# Minibinder design against a Thalassospira 4'-phosphopantetheinyl transferase domain-containing protein

Target sequence, possibly one domain of the protein: MLRNLALKHLGPSQAFEVSKEPSGRPVVRLSDKALMASISHSRDLVCVALGCDEQIAVGIDVEFHEPDRNIEGMIRSLGWADVGLSAGAFYNEWCLYEARFKATGITARNEQPEMCVCALAVPAQYSGMLVWASEPSDSSNR

Starting 64-residue binder: EEDFEVIVLLFQEEIDDDGEEIYKPWLQRFNRESSSPEIEAREIEESLDDLSEEILEPFLKLLD

Computed backbone of the complex, before any changes:
Amino acid sequence: MLRNLALKHLGPSQAFEVSKEPSGRPVVRLSDKALMASISHSRDLVCVALGCDEQIAVGIDVEFHEPDRNIEGMIRSLGWADVGLSAGAFYNEWCLYEARFKATGITARNEQPEMCVCALAVPAQYSGMLVWASEPSDSSNR
Amino acid sequence: EEDFEVIVLLFQEEIDDDGEEIYKPWLQRFNRESSSPEIEAREIEESLDDLSEEILEPFLKLLD
């Protein structure tokens, strides 16, 4: 997808391909490496996160602040009593929840492993979160 | 030395002067030690066709 957006039909790419694993997780092949990726889009914003090493799992989510969204209803439906009712607090937590799920496949918030978390710098009408972790090095700790 | 663990490429759709949809990219980089992104927010004012090589080169450099 990035090639079609970036190059448009310019001709053959060198070693840049985007594909999906059977699980649905995007993988970016650059030369001879297969790097984990995560893609999110909302309204006119598309974001692609790419792990710089093959063992880095990533998850990304961006959300436009829809004025009509039933935030209070979603908080109750998700069981998120610890989330504030402000739009900012909700969207930050929702983006984080989605990003963590994309990185790990784990749906329960309290079962997520420790990961690096950072807010994306996005336009004011959006929220965005990135999470990542190196998958465990081997158990011998080299 | 730069030790980034994750790169995020962002594209924002815009309409150019000819009424065509274009995507303007910029980049954010993240390492384990930062609590905030190291941002190279490049607002590329040219069309995607003119900037395709520049957008792809950072990805290629990350795979040394």

The site centers on the target strand running from L45 to G51. The binder's first strand pairs with it through backbone hydrogen bonds to target D44, V46, V48, L50 and C52. Binder V6, V8 and F30 cover a hydrophobic patch that includes target V58, I60, L120, L130 and W132, while F59 on the binder's helix reaches target F16.

All structures and changes in binding described here come from computation, and none has been checked by measurement. Each mutant carries substitutions in the binder and is compared with the template, the best design up to that point.

## 1. P58->K

P58, in the binder's helix, has no consistent contact with the target. With lysine there, predicted binding is essentially unchanged, and the template stays. The binder repositions, and K58 lies against target F16 and V18, hydrogen bonding to the F16 backbone. These additions bring no evident net gain.

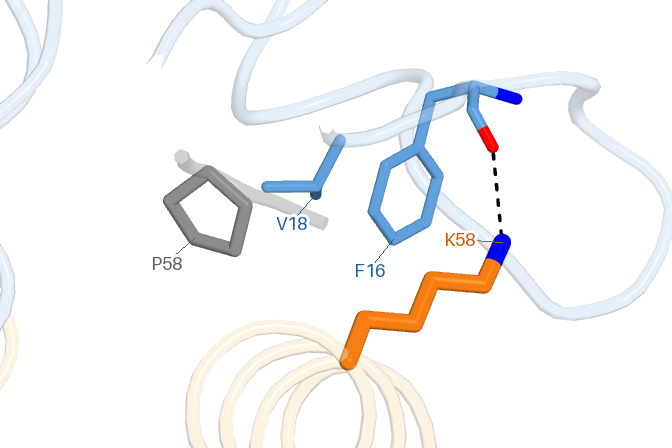
P58->K near target F16 and V18, with the old binder overlaid on the new pose; old side chains are gray, new ones orange and target residues blue. Dashes in these pictures mark polar contacts in a single prediction; a bond that most other predictions lack is treated as absent in the text.

## 2. V8->A + L9->I + L10->I + L48->F

On the first strand, V8 sits among target A49, I60, L120 and L130, L9 pairs with target V48, and L10 touches target L45 and C47. Helix residue L48 makes no contact.

The combination is predicted to be neutral and is not kept. In a shifted pose, A8 only grazes the patch, I9 and I10 preserve their predecessors' contacts, and F48 stays clear. New contacts, such as binder F11 with target V46, may offset the smaller side chain at 8.

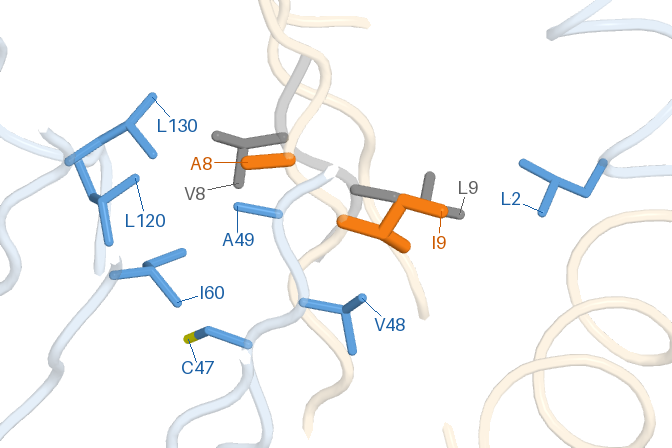
V8->A and L9->I with target C47, V48, A49, I60, L120 and L130.

## 3. F4->Y

F4, in the loop before the first strand, brushes target C52. Predicted affinity is about the same with tyrosine, so the template stands. Y4 is equally peripheral, and its hydroxyl finds no partner.

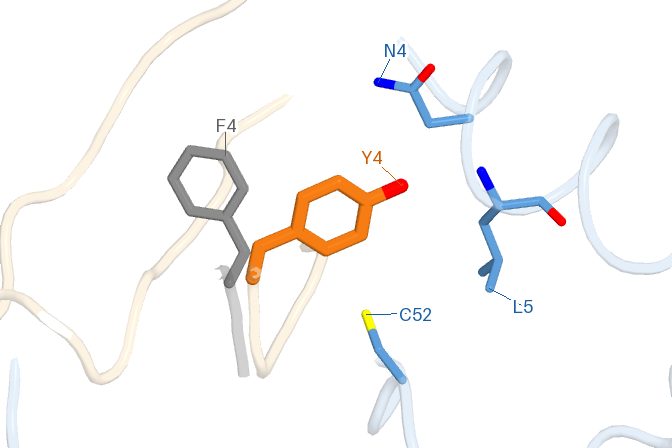
F4->Y beside target N4, L5 and C52.

## 4. E13->M + L51->F + E54->R

E13 ends the first strand, resting against target D44 and pairing with its backbone. Helix residues L51 and E54 do not engage the target.

Predicted affinity is higher, and this mutant becomes the template. The binder resettles with F51 against target L10, while R54 hydrogen bonds to the backbone of target L10 and G11 and lies along P12. M13 keeps the D44 pairing without placing one acid beside another. Arginine suits exposed backbone carbonyls, but any of these substitutions could contribute.

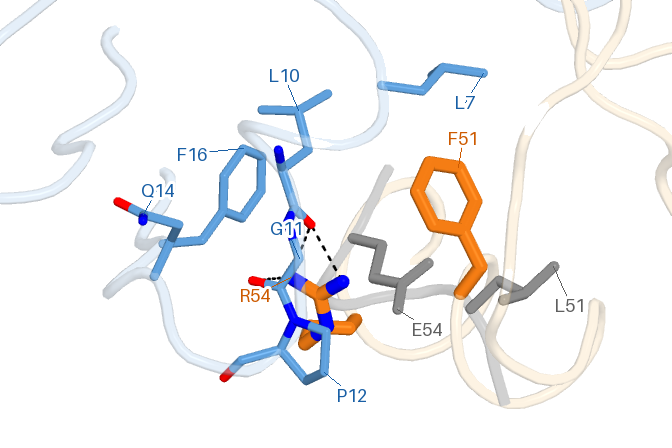
E54->R and L51->F near target L10, G11, P12 and F16, with the old binder overlaid on the new pose.

## 5. L63->D

L63, at the helix's end, touches target I39 and H41. Aspartate is predicted to weaken binding and is dropped. D63 loses both contacts, the binder moves, and contacts with target L7 and L10 disappear too. A short, charged side chain probably cannot hold this end against isoleucine.

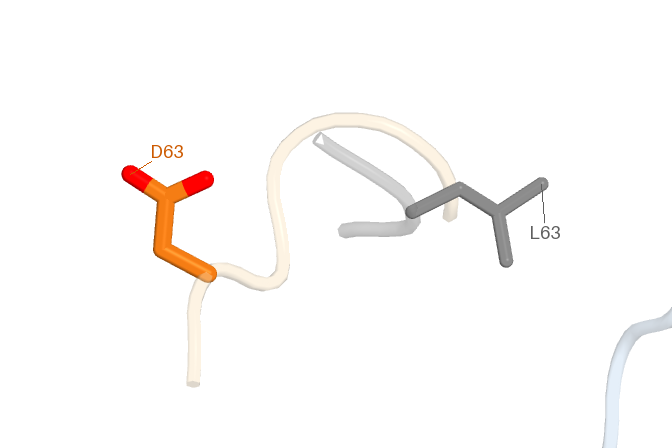
L63->D, with the old binder overlaid on the new pose and no target residue near enough to draw.

## 6. Y23->V + I44->R + I55->L + L62->M

Second-strand Y23 grazes target V46, and loop residue I44 touches target L7. On the helix, I55 meets target F16, while L62 lies against target V18, K20 and P26 and hydrogen bonds to K20 through its backbone.

Predicted binding is reduced, leaving the template in place. V23 reaches target L5 and H9 in the altered pose, but R44, L55 and M62 all disengage, and binder R54 loses its bond to target L10. A loosened helix is a plausible cause, though no substitution is isolated.

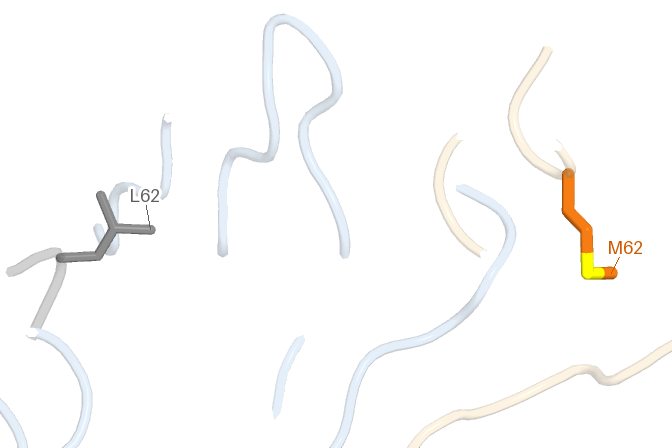
L62->M, with the old binder overlaid on the new pose and no target residue within drawing range.

## 7. V8->I

V8 is nestled among target A49, I60, L120 and L130. Adding a methylene is predicted to destabilize the complex, so valine stays. I8 loses target L120, and binder contacts with target L5 and L7 lapse. Since alanine was tolerated in mutant 2, albeit with other substitutions, this position may accept less bulk more readily than more.

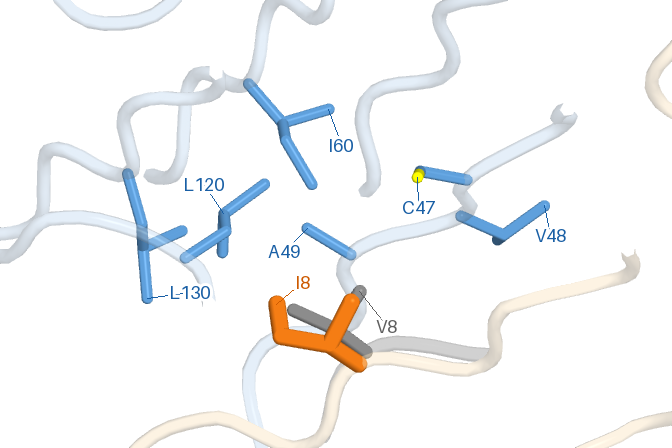
V8->I among target A49, I60, L120 and L130.

## 8. L27->M

L27, on the second strand, touches A6 and L7 in a target helix. Methionine is predicted to be neutral and is not adopted. M27 retains target L7 but not A6, suggesting that another flexible hydrophobe serves about as well.

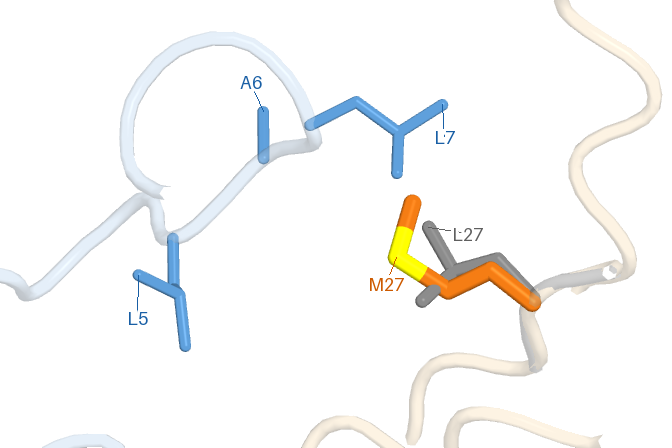
L27->M beside target L5, A6 and L7.

## 9. E5->K + Y23->I + I39->N

First-strand E5 pairs with the backbone of target C52. Y23 and third-strand I39 only skim target V46 and A121, respectively.

This mutant has lower predicted affinity and is set aside. K5 keeps the pairing, forms a salt bridge with target D53 and touches I56 and W132. I23 loses contact, and N39 remains marginal. The binder also shifts, giving up contacts with target L5 and L10, which may outweigh the salt bridge.

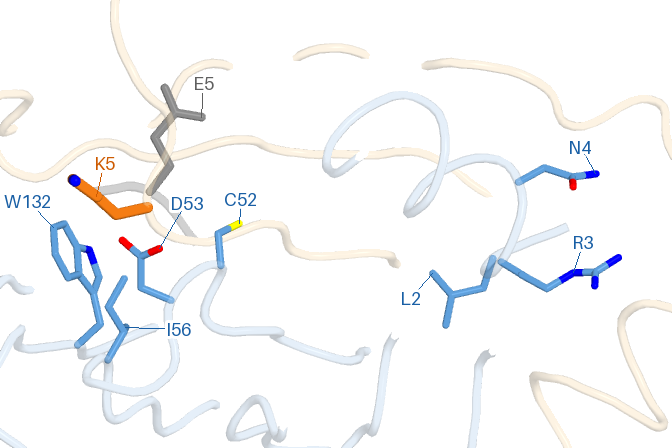
E5->K with target C52, D53, I56 and W132.

## 10. F30->V

F30, on the second strand, covers target C118, L120, L130 and W132. Valine leaves predicted binding about level, and the template is retained. V30 misses only L120, while binder W26 gains contacts with target L45, A121 and P123, perhaps compensating. An aromatic ring appears dispensable here.

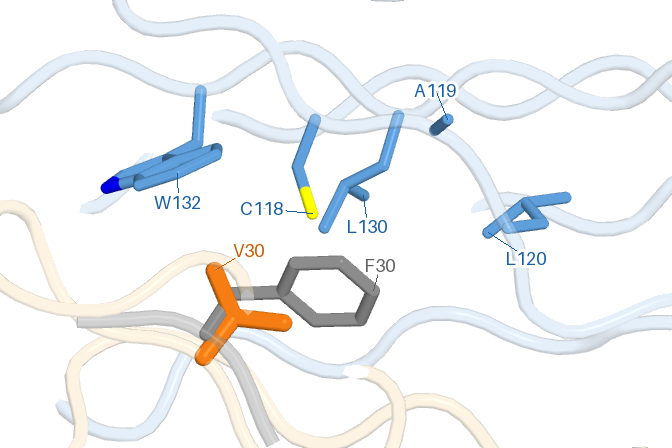
F30->V facing target C118, L120, L130 and W132.

## 11. R42->I

R42 lies in a binder loop with no lasting target contact. Isoleucine is predicted to strengthen binding and enters the template. I42 does not touch the target either, and binder L27 and I44 lose target L7. The contacts do not explain this gain.

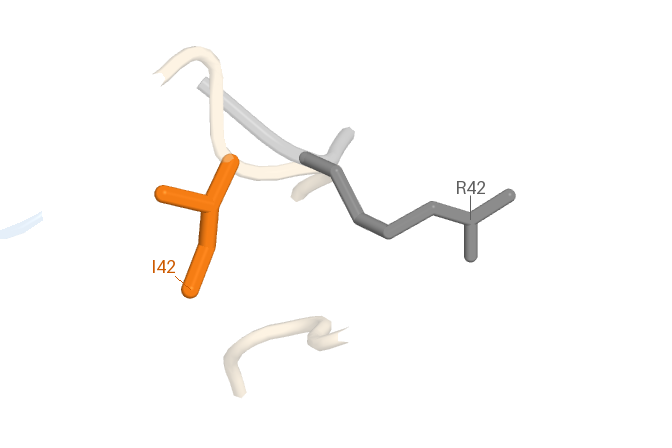
R42->I, with no target residue near enough to draw.

## 12. I7->D + L10->V + M13->L + D50->E

Along the first strand, I7 pairs with target L50 and touches L50 and C52, L10 meets target L45 and C47, and M13 pairs with target D44. Helix residue D50 makes no contact.

Predicted binding is improved, and all four substitutions carry forward. D7 and L13 preserve the backbone pairing, with D7 now touching target A6 and C52. V10 keeps C47, and E50 stays clear. Binder Q12 picks up target L45, and binder D3 reaches target M1. Valine's preference for strands may help, but the credit cannot be divided.

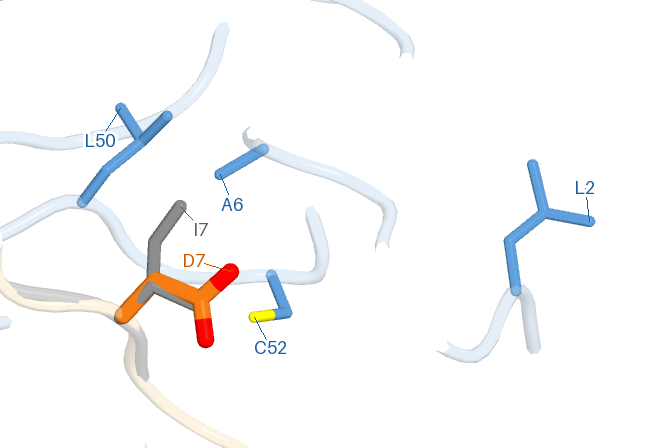
I7->D near target A6, L50 and C52.

## 13. E2->Q + F4->H + R54->G + L56->V

Near the binder's N-terminus, E2 is free and F4 skims target M1, R3 and C52. On the helix, R54 bonds to the backbone of target L10 and G11 and touches P12, while L56 meets target V46.

Predicted affinity is much lower, and the template stays. Q2 remains free and H4 touches target C52, but G54 merely grazes target F16 and V56 loses V46. Binder F59 also loses target A37. The helix substitutions are the likeliest cause, since glycine both removes arginine's hydrogen bonds and tends to destabilize helices.

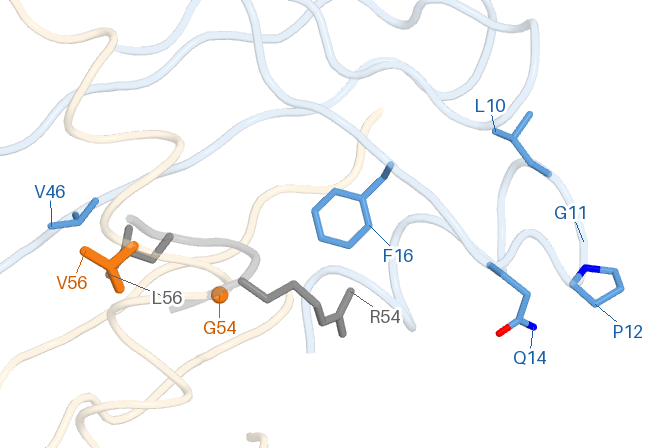
R54->G and L56->V with target L10, G11, P12, F16 and V46.

## 14. F4->Y + D7->L + L48->T

F4 lightly contacts target M1, R3 and C52. D7 pairs with target L50 and touches A6 and C52, while L48 is off the interface.

The set is predicted to be strongly deleterious and is discarded. Y4 grazes only target C52, L7 keeps the pairing but loses target A6, and T48 makes no contact. Binder D3 and R54 lose target M1 and P12, respectively. These modest changes explain little. Tyrosine at 4 was neutral earlier and isoleucine worked at 7, so threonine may be unsettling the binder's helix.

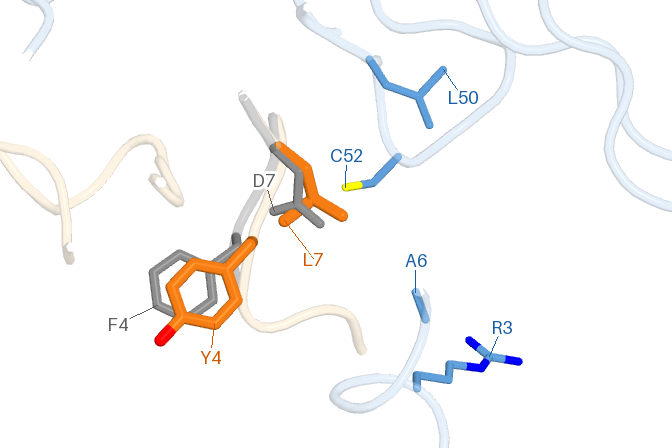
D7->L and F4->Y near target R3, A6, L50 and C52.

## 15. Q12->E + F30->I + L56->F + L63->F

Q12 touches target L45, and F30 covers target C118, L120, L130 and W132. Helix residues L56 and L63 meet target V46 and I39, respectively.

Together these are predicted to weaken binding, and none is kept. E12 and F56 hold the same partners, I30 loses L120, and F63 adds target S40 and H41. Valine at 30 also lost L120 without a predicted penalty, so other causes seem likelier: an acid close to target D44, or bulky rings disturbing the helix, where binder F59 loses target A37.

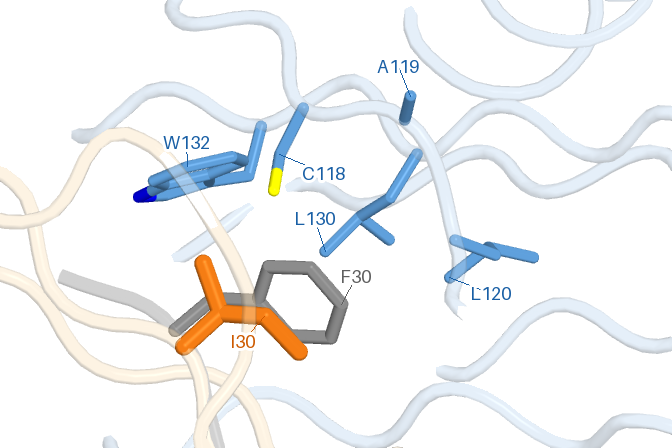
F30->I facing target C118, L120, L130 and W132.

## 16. F4->Y + R32->K + P37->I

All three loop residues touch the target lightly: F4 at M1, R3 and C52, R32 at C116 and W132, and P37 at C118, A119 and A121.

Predicted binding is reduced, so the template holds. Y4 and K32 remain marginal, while I37 settles against target L120 and A121. Binder D3 and F59 lose target M1 and F16, respectively. Proline may have been shaping its loop, though this combination cannot show that.

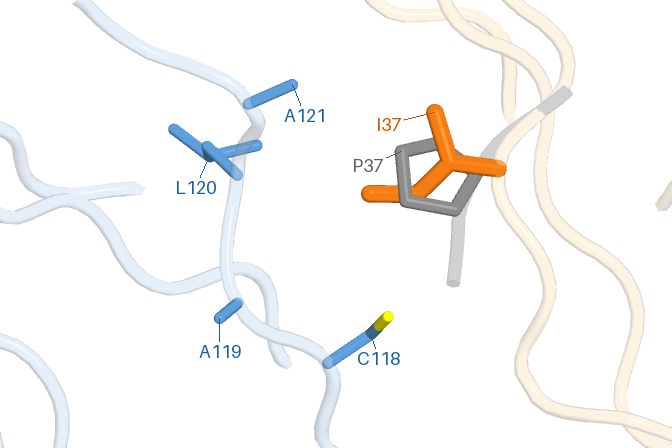
P37->I beside target C118, A119, L120 and A121.

## 17. S47->D

S47 sits in the loop just before the binder's helix, without a target contact. Aspartate is predicted to be deleterious and is rejected. D47 also stays clear, but binder L60 loses target V46. The effect is presumably indirect, and its cause is unclear.

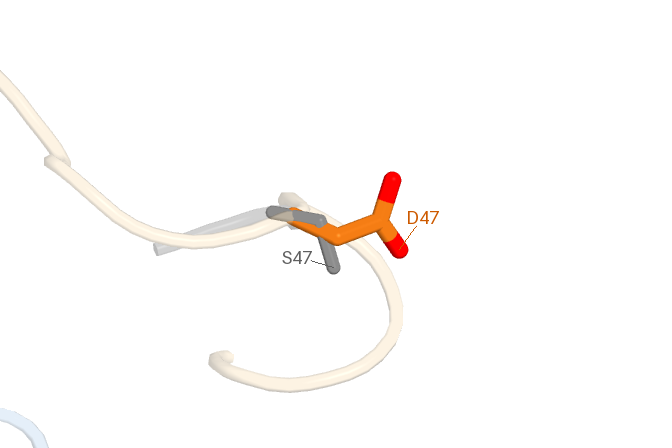
S47->D, with no target residue within drawing range.

## 18. V6->Y + R29->V + N31->W + S36->M

First-strand V6 rests on target V58, L130 and W132, and second-strand R29 hydrogen bonds to target N4. Loop residues N31 and S36 graze target W132 and C118, respectively.

The mutant is predicted to destabilize the complex markedly and is not adopted. Y6 leaves V58 and L130 for target G51, C52 and I56, still touching W132. V29 and M36 make no contact, and W31 meets target M1. Binder E5 loses its hydrogen bonds to target C52 and W132. Tyrosine may be too large and pry this end of the strand away, with the lost N4 bond adding to the cost.

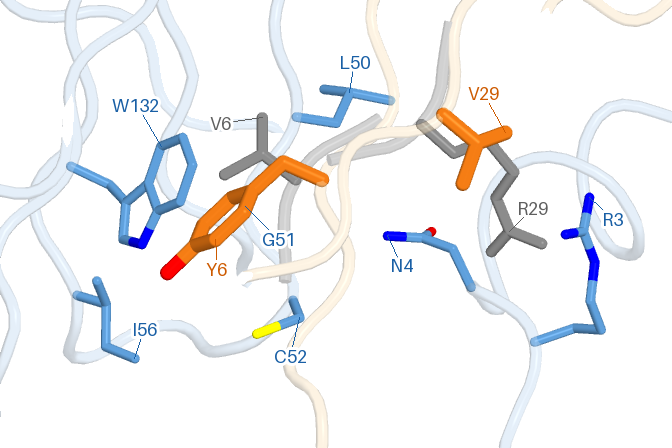
V6->Y and R29->V with target N4, G51, C52, I56 and W132.

## The final design

The best design is mutant 12: EEDFEVDVLVFQLEIDDDGEEIYKPWLQRFNRESSSPEIEAIEIEESLDEFSERILEPFLKLLD

It differs from the start by I7->D + L10->V + E13->L + R42->I + D50->E + L51->F + E54->R. Its predicted affinity is much higher, and its interface is modelled with confidence.

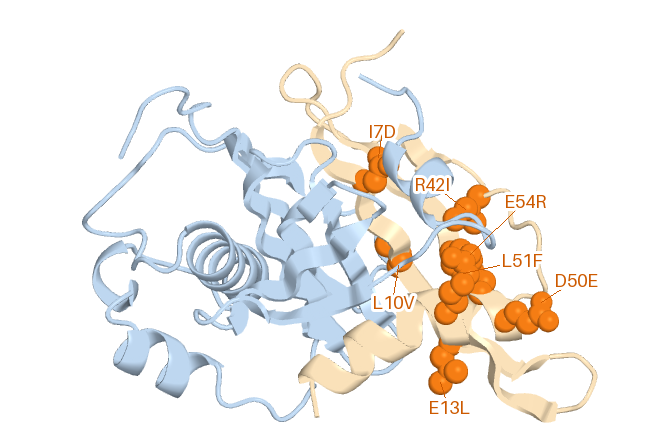
The final complex, with the target pale blue, the binder pale orange and side chains that differ from the start as orange spheres.

## What this target wants

The predictions favor a binder strand whose residues 5, 7, 9, 11 and 13 pair with the backbone from target C52 to D44. Compact hydrophobes suit this strand, with valine at binder 6, 8 and 10. An uncharged residue at 13, beside target D44, features in the improved designs. Binder 30 covers target C118, L130 and W132 with either phenylalanine or valine, and binder Q28 and R29 supply hydrogen bonds to target A121 and N4.

On the binder's helix, the models favor arginine at 54, facing the target's L10 and G11 backbone, and nonpolar residues at 55, 56, 59, 62 and 63 against target F16, V18, I39 and V46.

Single substitutions argue against isoleucine at binder 8 and aspartate at 47 or 63. Combined ones cast less certain doubt on tyrosine at 6, threonine at 48 and glycine at 54. An added contact does not by itself raise predicted affinity, and residues outside the interface, such as binder 42 and 47, can move it either way.